# Reshaping a minibinder for a Deinococcus DUF2867 protein

The surface to be covered runs from an exposed strand edge, past a cluster of arginines, to a hydrophobic groove between helices. It belongs to a DUF2867 domain-containing protein from Deinococcus, and the binder is a 76-residue minibinder with three helices.

Target sequence: MTLPASLTAALGHADHMDALSTEADRPLLPLIEELLTFQPPWLTALYHLRRVLLGLAGHRTGVPPRGARPRVPTRPGEQAAFFTVEDAGPTHWLAGATEAHLTARLAVLQTPGTARRYRYRVVTVVQYHNRLGRVYFALIQPFHELVVRAMLRRAARNAS

Starting binder: SLEDLPPLERFQYMLKNGLIEYVSYDDDDEFGEDAAFKKMVKYVLDWTKARGMSKKKQAIILIVVMVLRATWHQML

In silico complex, binder last:
């Protein structure tokens, strides 16, 4: 398959990449919606814990509401929560979140499936901006892989 | 080795050779979401125990890692 130029450029600047694949009958935007709405009860509990602990340190943080179904943005520059869309087409979607310490990007690539209608590849791309970003991601990287598998498994279900 | 390749070259190689890990929908869904949480907790507890940390230190590190994980998910 030919990679979108936007993804090739993001990978060219990347310090980290991981990728997973699956097959699903869901079209692209519904699949992305399921990825972005992943919030099991334990994750909600972690958001509450984070709010309490950071609140004690003087930081205000939010807890994303469970069950929210935000529209998946498709125009470059549009935002959904912390993601800003960088590029999108009929068979790909790329968005990123830039912080002082790192930029994280999520790409979703669609091709024809064999056992199901579509093959999906979900690619995480990370670019560090300083040592804090490098250390932060090193600490959370194995947990990221576990959670992204769970996200993709949930998104691939035929329960739309 | 494959891990020594820059990210772009590594992704292109993995894509061409069918090396991208496949996640099956028909895996047990009860272990998908909850299994991720349990594995994260186990990973931290095993790592801290291997370093001889007290149970109090293990709990503190688990809390810190879980807060960092929630921050990462909020970004992603």
């Amino acid at each position: 398959m030919t990679l979108p130029a936007s993804l090739t450029a993001a990978l060219g600047h990347a310090d980290h990449m991981d990728a997973l694949s699956t097959e699903a009958d869901r079209p692209l935007l519904p699949l992305i919606e399921e990825l972005l709405t992943f919030q099991p009860p334990w994750l909600t509990a972690l958001y509450h814990l984070r709010r309490v602990l950071l609140g004690l340190a003087g930081h205000r943080t939010g807890v994303p509401p469970r069950g929210a179904r935000p529209r998946v943005p498709t125009r470059p520059g549009e935002q959904a929560a912390f993601f800003t869309v960088e590029d999108a087409g009929p068979t790909h979607w790329l968005a990123g979140a830039t912080e002082a310490h790192l930029t994280a990007r999520l790409a979703v690539l669609q091709t024809p499936g064999t056992a199901r209608r579509y093959r999906y590849r979900v690619v995480t791309v990370v670019q560090y901006h300083n040592r804090l970003g490098r250390v932060y991601f090193a600490l959370i990287q194995p947990f990221h892989e576990l959670v992204v598998r769970a996200m993709l498994r949930r998104a691939a279900r035929n329960a739309s | 080795s494959l891990e020594d390749l820059p990210p772009l070259e590594r992704f292109q190689y993995m894509l061409k050779n069918g090396l991208i890990e496949y996640v099956s929908y028909d895996d047990d869904d009860e272990f998908g979401e909850d299994a991720a949480f349990k594995k994260m907790v186990k990973y931290v507890l095993d790592w801290t125990k291997a370093r001889g940390m007290s149970k109090k230190k293990q709990a503190i590190i688990l809390i810190v890692v879980m807060v960092l994980r929630a921050t990462w998910h909020q970004m992603l």

Every structure here is computed and every outcome inferred from those structures, with nothing measured. Each candidate adds mutations to the current lead, the best design so far, and is compared with it. Mutations always belong to the binder, and the residues they contact belong to the target.

## Candidate 1: Y25E and R69Y

Binder loop residue Y25 rests on the target's A156 and R157, while R69, in helix 3, lies against F143 and V147.

The candidate comes out far ahead in the prediction and becomes the current lead. E25 adds a salt bridge to the target's R116, and Y69 adds contact with H144. An aromatic ring plausibly suits this hydrophobic groove better than a charge, though neither mutation is tested alone.

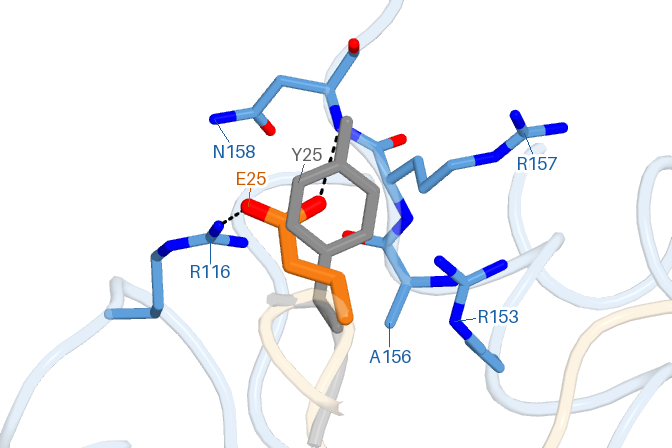
Y25E near the target's R116, A156 and R157, with the old side chain gray, the new one orange and target residues blue. These views use one predicted model apiece and draw its polar contacts as dashes; a bond that most other predictions lack is treated as absent in the text.

## Candidate 2: I20Y, Y22R and F37R

In the binder's long loop, I20 covers target residues A19 to S21 and R121, and Y22 touches T22, E23 and R119. F37, in helix 2, meets W42.

This combination underperforms in silico and is dropped. Y20 hydrogen-bonds to the target's R121, but R22 gives up the tyrosine's contacts and brings positive charge near R119. Repulsion may contribute, as may placing R37 against the hydrophobic W42.

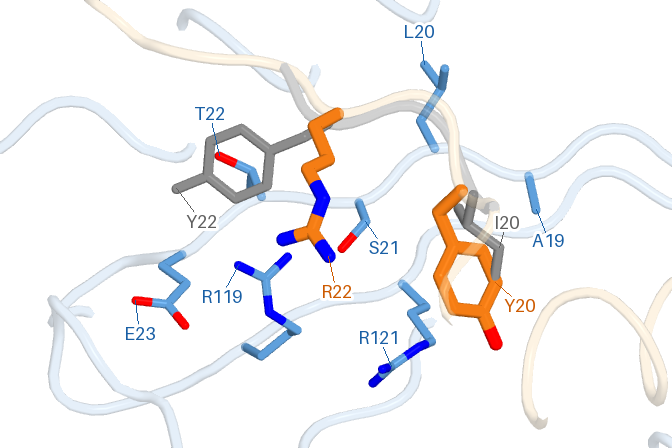
I20Y and Y22R beside the target's A19 to E23, R119 and R121.

## Candidate 3: A36L and Y69Q

The binder's A36, in helix 2, grazes the target's L146 and A150. Y69 sits against F143, H144 and V147.

The prediction puts this pair far behind, so the lead stays. L36 gains hydrophobic contacts, but Q69 keeps only the target's F143. Removing the ring probably leaves the groove underfilled.

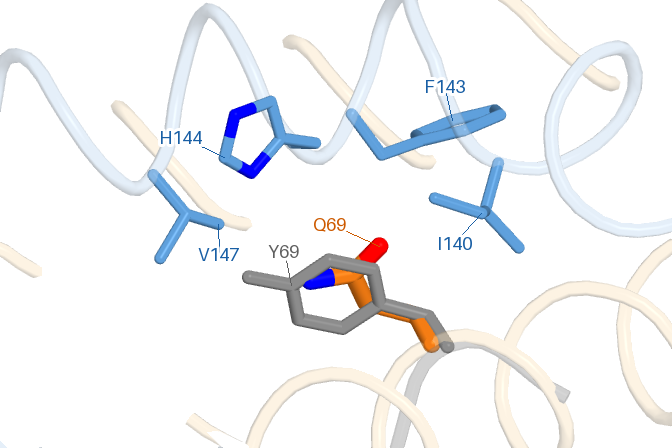
Y69Q with the target's F143, H144 and V147.

## Candidate 4: F11I and Y22Q

F11, in binder helix 1, nestles among the target's L3, L11, M17, A19 and V123. Y22 touches T22, E23 and R119.

The result is level in silico, and the lead is unchanged. I11 retains only the target's M17 and V123, while Q22 hydrogen-bonds to R119. Either both rings are dispensable or the changes offset each other.

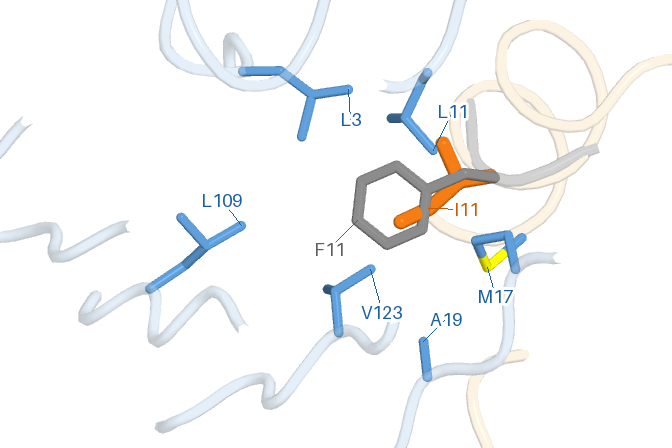
F11I among the target's L3, L11, M17 and V123.

## Candidate 5: Q12Y, E25Q and L68M

The binder's Q12 brushes the target's L3, E25 pairs with R116, and L68 leans on Y136.

The prediction barely moves, and nothing is carried forward. Y12 settles on the target's L3 and M68 reaches L139, while Q25 loses the salt bridge. That bridge seems less than essential.

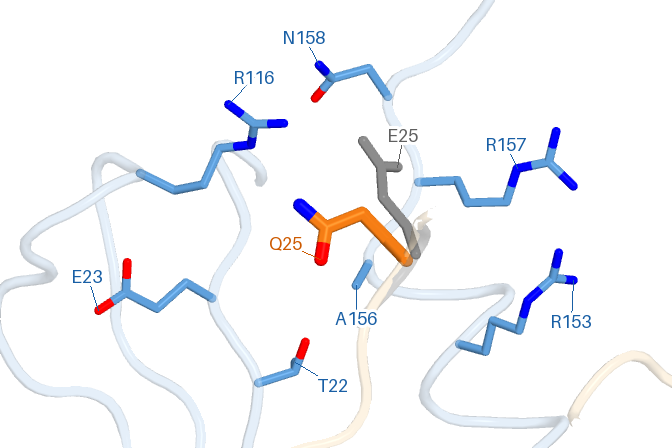
E25Q near the target's R116, A156 and R157.

## Candidate 6: E25R and M66F

Here the binder's E25, partner of the target's R116, reverses its charge. M66, in helix 3, contacts L46.

The candidate ties in silico, leaving the lead in place. R25 approaches the like-charged R116 but hydrogen-bonds to the target's R153 and N158, and F66 stays on L46. Position 25 appears tolerant, which hints that Y69 matters more in candidate 1.

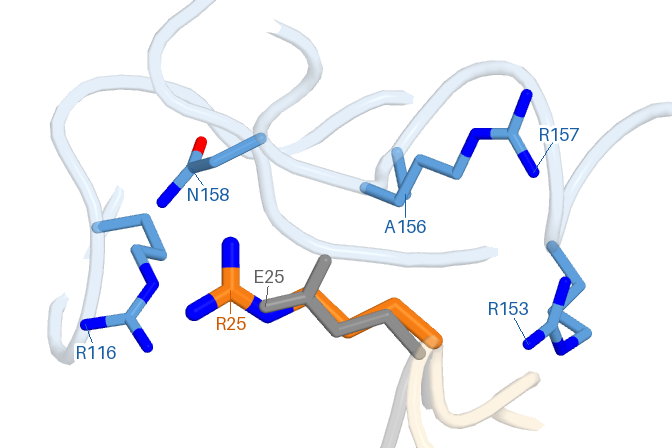
E25R beside the target's R116, R153 and N158.

## Candidate 7: F31Y and V65W

Binder loop residue F31 lies across the target's R149 and R153. V65, in helix 3, touches F143.

This pair comes out ahead in the prediction and takes over as the current lead. Y31 keeps the same partners, while W65 extends to the target's L139 and hydrogen-bonds to its backbone. Wider hydrophobic coverage is a plausible reason, although the two effects are not separated.

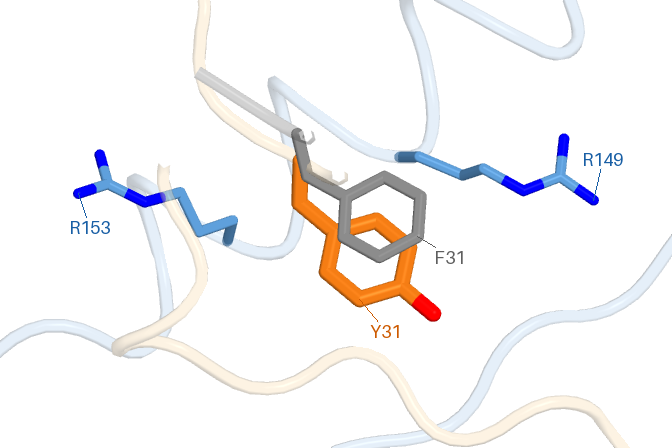
F31Y against the target's R149 and R153.

## Candidate 8: W65F and M66Y

The binder's W65 holds the target's L139 and F143, and neighbouring M66 spans L46 and F143.

The candidate underperforms badly in silico and is discarded. F65 trades the target's L139 for I140, and Y66 trades F143 for L49. Distant loop contacts with R149 and R153 also disappear, so the cost may come from a shifted fit.

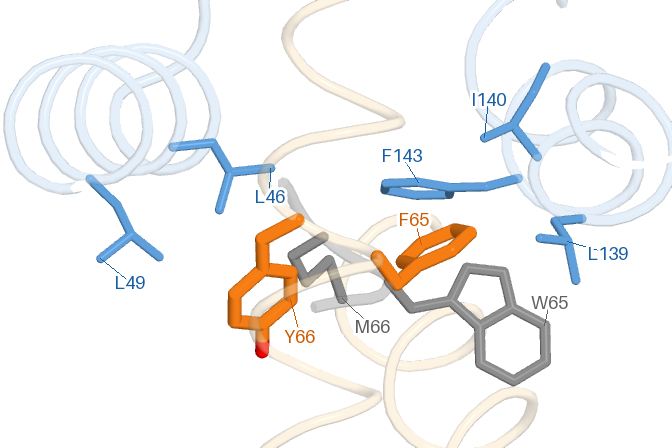
W65F and M66Y with the target's L46, L49, L139 and F143.

## Candidate 9: A36P and M40F

In binder helix 2, A36 touches the target's L146, and M40 fits among W42, F143 and V147.

These mutations fall far behind in the prediction and are not kept. P36 touches more of the target, but F40 loses W42 and V147. Proline can distort a helix, and a rigid ring may fit poorly where methionine bends.

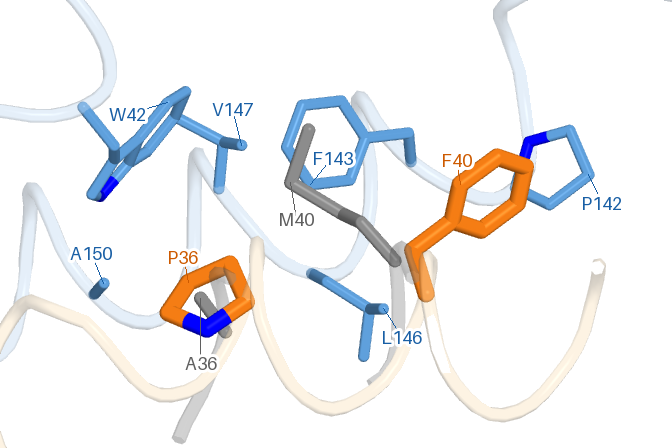
A36P and M40F near the target's W42, F143, L146 and V147.

## Candidate 10: L8Q and Y69M

L8, in binder helix 1, contacts the target's T8 and L11. Y69 occupies the groove at F143, H144 and V147.

In silico, the lead outperforms this candidate by a wide margin and stays. Q8 loses the target's T8, and M69, like the earlier glutamine, reaches only F143. Hydrophobicity alone may not replace the ring, though L8Q could share the blame.

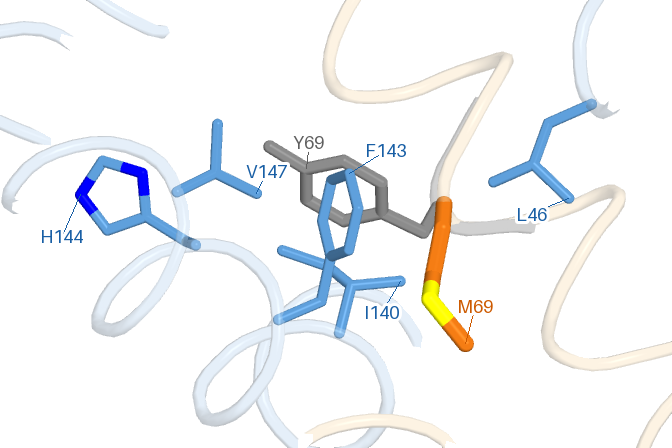
Y69M with the target's F143, H144 and V147.

## Candidate 11: L15D, D28E and D34E

The binder's L15, in helix 1, touches the target's M1 and R121. Loop residue D28 forms a salt bridge with R153, and D34, in helix 2, has no lasting partner.

The trio outperforms the lead in silico and replaces it. D15 forms a salt bridge with the target's R121, E28 rests on R153 without one, and E34 skims W42. Matching R121 with an acid may help, but no variant isolates that effect.

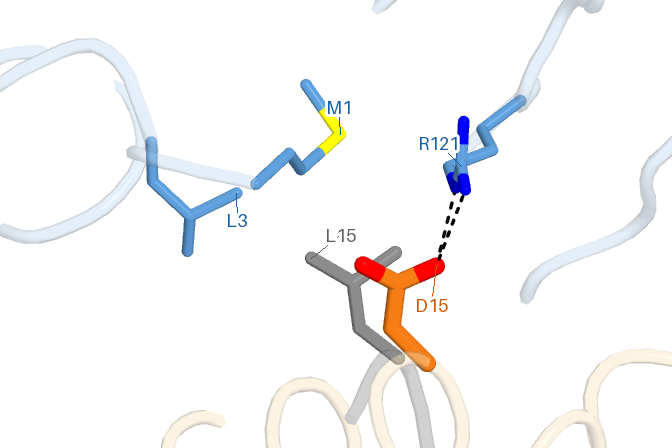
L15D near the target's M1 and R121.

## Candidate 12: E28R, G32S and F37L

The binder's E28 lies on the target's R153, G32 grazes A150 and R153, and F37 meets W42.

This set comes out behind in the prediction and is set aside. The new side chains keep the same partners, so their contacts explain little. Positive charge beside the target's R153, or losing the ring against W42, could be responsible.

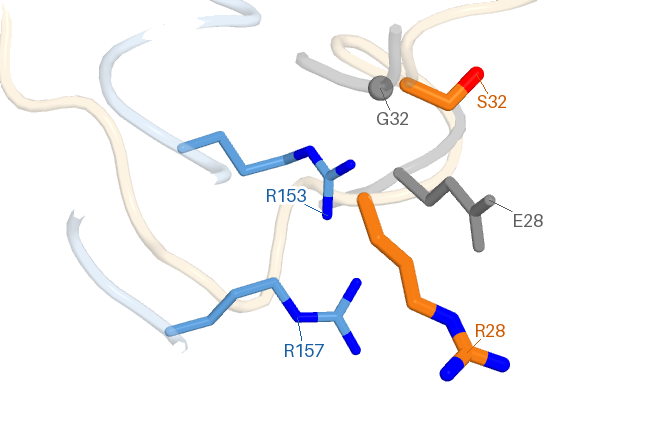
E28R and G32S near the target's R153 and R157.

## Candidate 13: D15E, Y43L and W65M

The binder's D15 pairs with the target's R121, Y43 in helix 2 touches P142, and W65 grips L139 and F143.

The prediction shows no real change, so the lead holds. E15 preserves the salt bridge, L43 adds the target's F143, and M65 covers L139 and F143 without a hydrogen bond. Reaching L139, which F65 fails to do, may matter more than that bond.

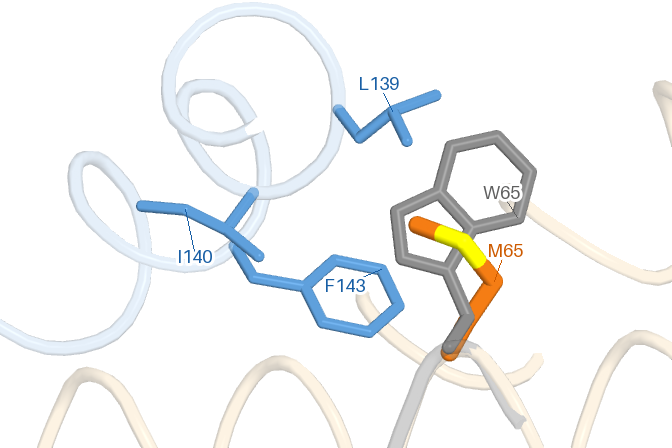
W65M against the target's L139 and F143.

## Candidate 14: R10M and Q74V

R10, in binder helix 1, hydrogen-bonds to the backbone of the target's M17. Q74, in helix 3, bonds to R50 and touches Y47 and F82.

The candidate draws level in silico and is not adopted. Both hydrogen bonds vanish while the packing remains, suggesting that these bonds contribute little.

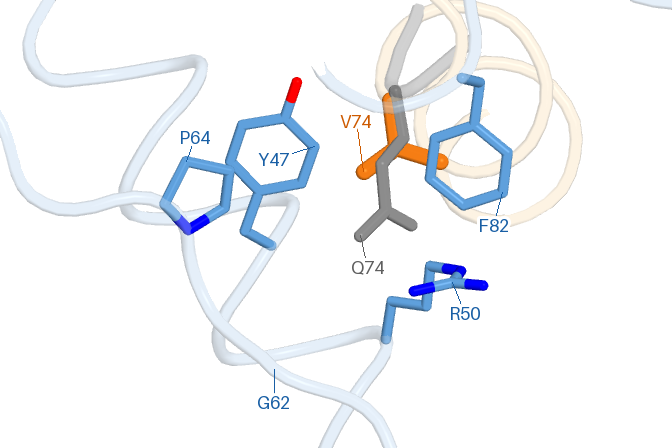
Q74V beside the target's Y47, R50 and F82.

## Candidate 15: E28Q and L76D

The binder's E28 rests on the target's R153, and its terminal L76 lies against F83.

The pair lands far behind in the prediction, and the lead remains. Q28 still touches the target's R153, but D76 leaves F83 and only grazes L36 and L106. A carboxylate in these hydrophobic surroundings is probably costly, and neutralizing position 28 may add to the loss.

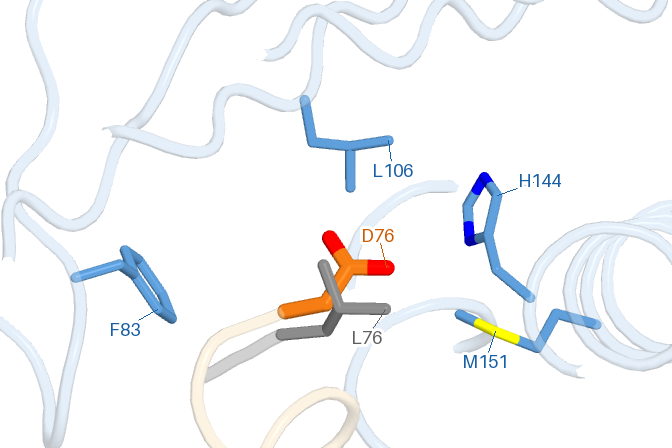
L76D near the target's F83 and L106.

## Candidate 16: I20H and L76I

The binder's I20 covers the target's A19, L20 and S21, while L76 contacts F83.

Neither design has the edge in silico, so the lead is retained. H20 touches the target's A19 and R121, and I76 only brushes F83 and its neighbours. Staying nonpolar at position 76 seems to count for more than close packing.

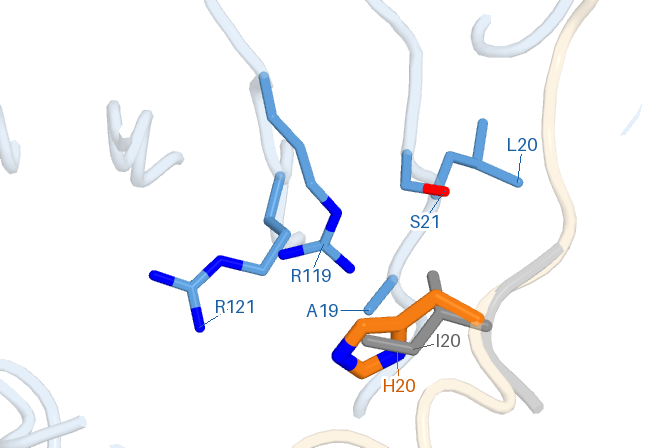
I20H with the target's A19, L20, S21 and R121.

## Candidate 17: T71D and Q74R

T71 and Q74, both in binder helix 3, hydrogen-bond to the target's R50.

The predicted outcome is a draw, and the lead stands. D71 forms a salt bridge with R50 and bonds to the target's Y136, while R74 puts like charge beside R50. Attraction and repulsion may cancel.

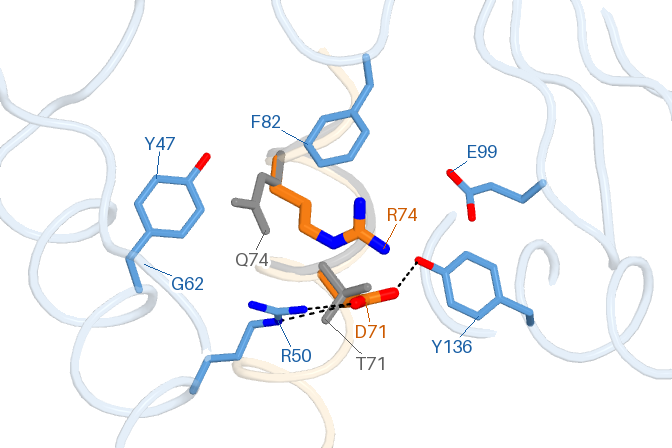
T71D and Q74R around the target's R50, F82 and Y136.

## Candidate 18: E21D, Y31D and E33V

The binder's E21 bonds to the target's S21, touches L20 and pairs with R149. Y31 covers R149 and R153, and E33 meets F38, P40 and W42.

This candidate underperforms in silico and is rejected. D21 keeps its salt bridge but loses packing, D31 loses the target's R153, and V33 adds packing on W42. These arginines may favor a ring across them over another short acid.

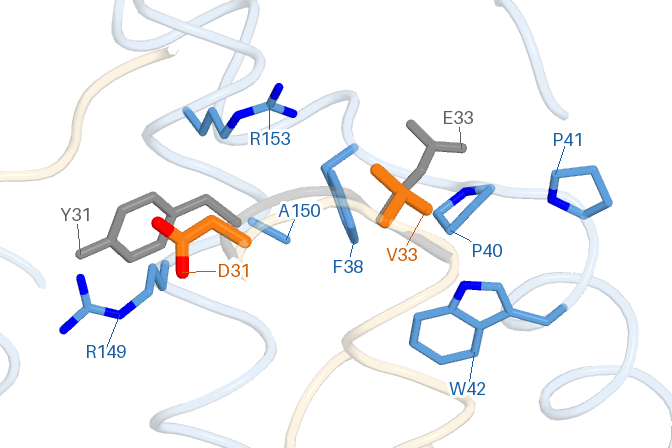
Y31D and E33V near the target's F38, W42, R149 and R153.

## The resulting design

Candidate 11 is the best overall, carrying L15D, Y25E, D28E, F31Y, D34E, V65W and R69Y. It comes out far ahead of the starting binder in the prediction, with a confidently modelled interface.

Final binder: SLEDLPPLERFQYMDKNGLIEYVSEDDEDEYGEEAAFKKMVKYVLDWTKARGMSKKKQAIILIVWMVLYATWHQML

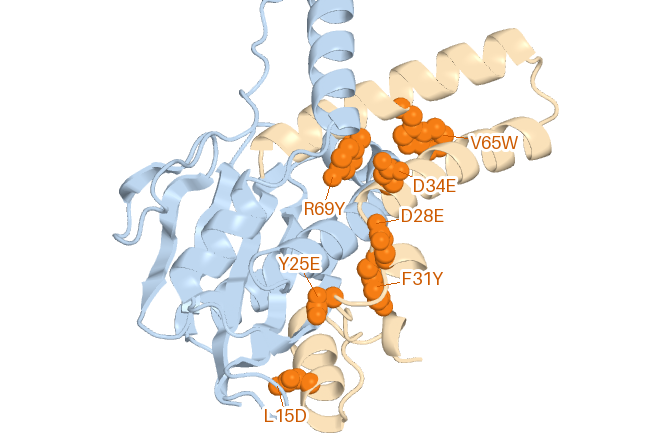
The final complex, with the target pale blue, the binder pale orange and the mutated side chains as orange spheres.

## What this target favors

The predictions favor hydrophobic coverage around the target's F143: tyrosine at binder position 69, tryptophan or methionine at 65, flexible M40, and a nonpolar residue at 76. The binder's W72, never mutated, sits among the target's L102, Y136, F137 and H144.

Along the strand edge, the modelled backbone bonds from binder E21 and V23 hold the loop against the target. The favored designs put acids at binder positions 15, 21 and 28, facing the target's R121, R149 and R153, with aromatics at 31 and 37. Binder positions 10, 25 and 74 appear permissive.

The predictions argue against losing the ring at binder position 69, proline within helix 2, an acid at 76, and arginine at 22, 28 or 37. Since all these mutations come in combinations, each preference remains an inference.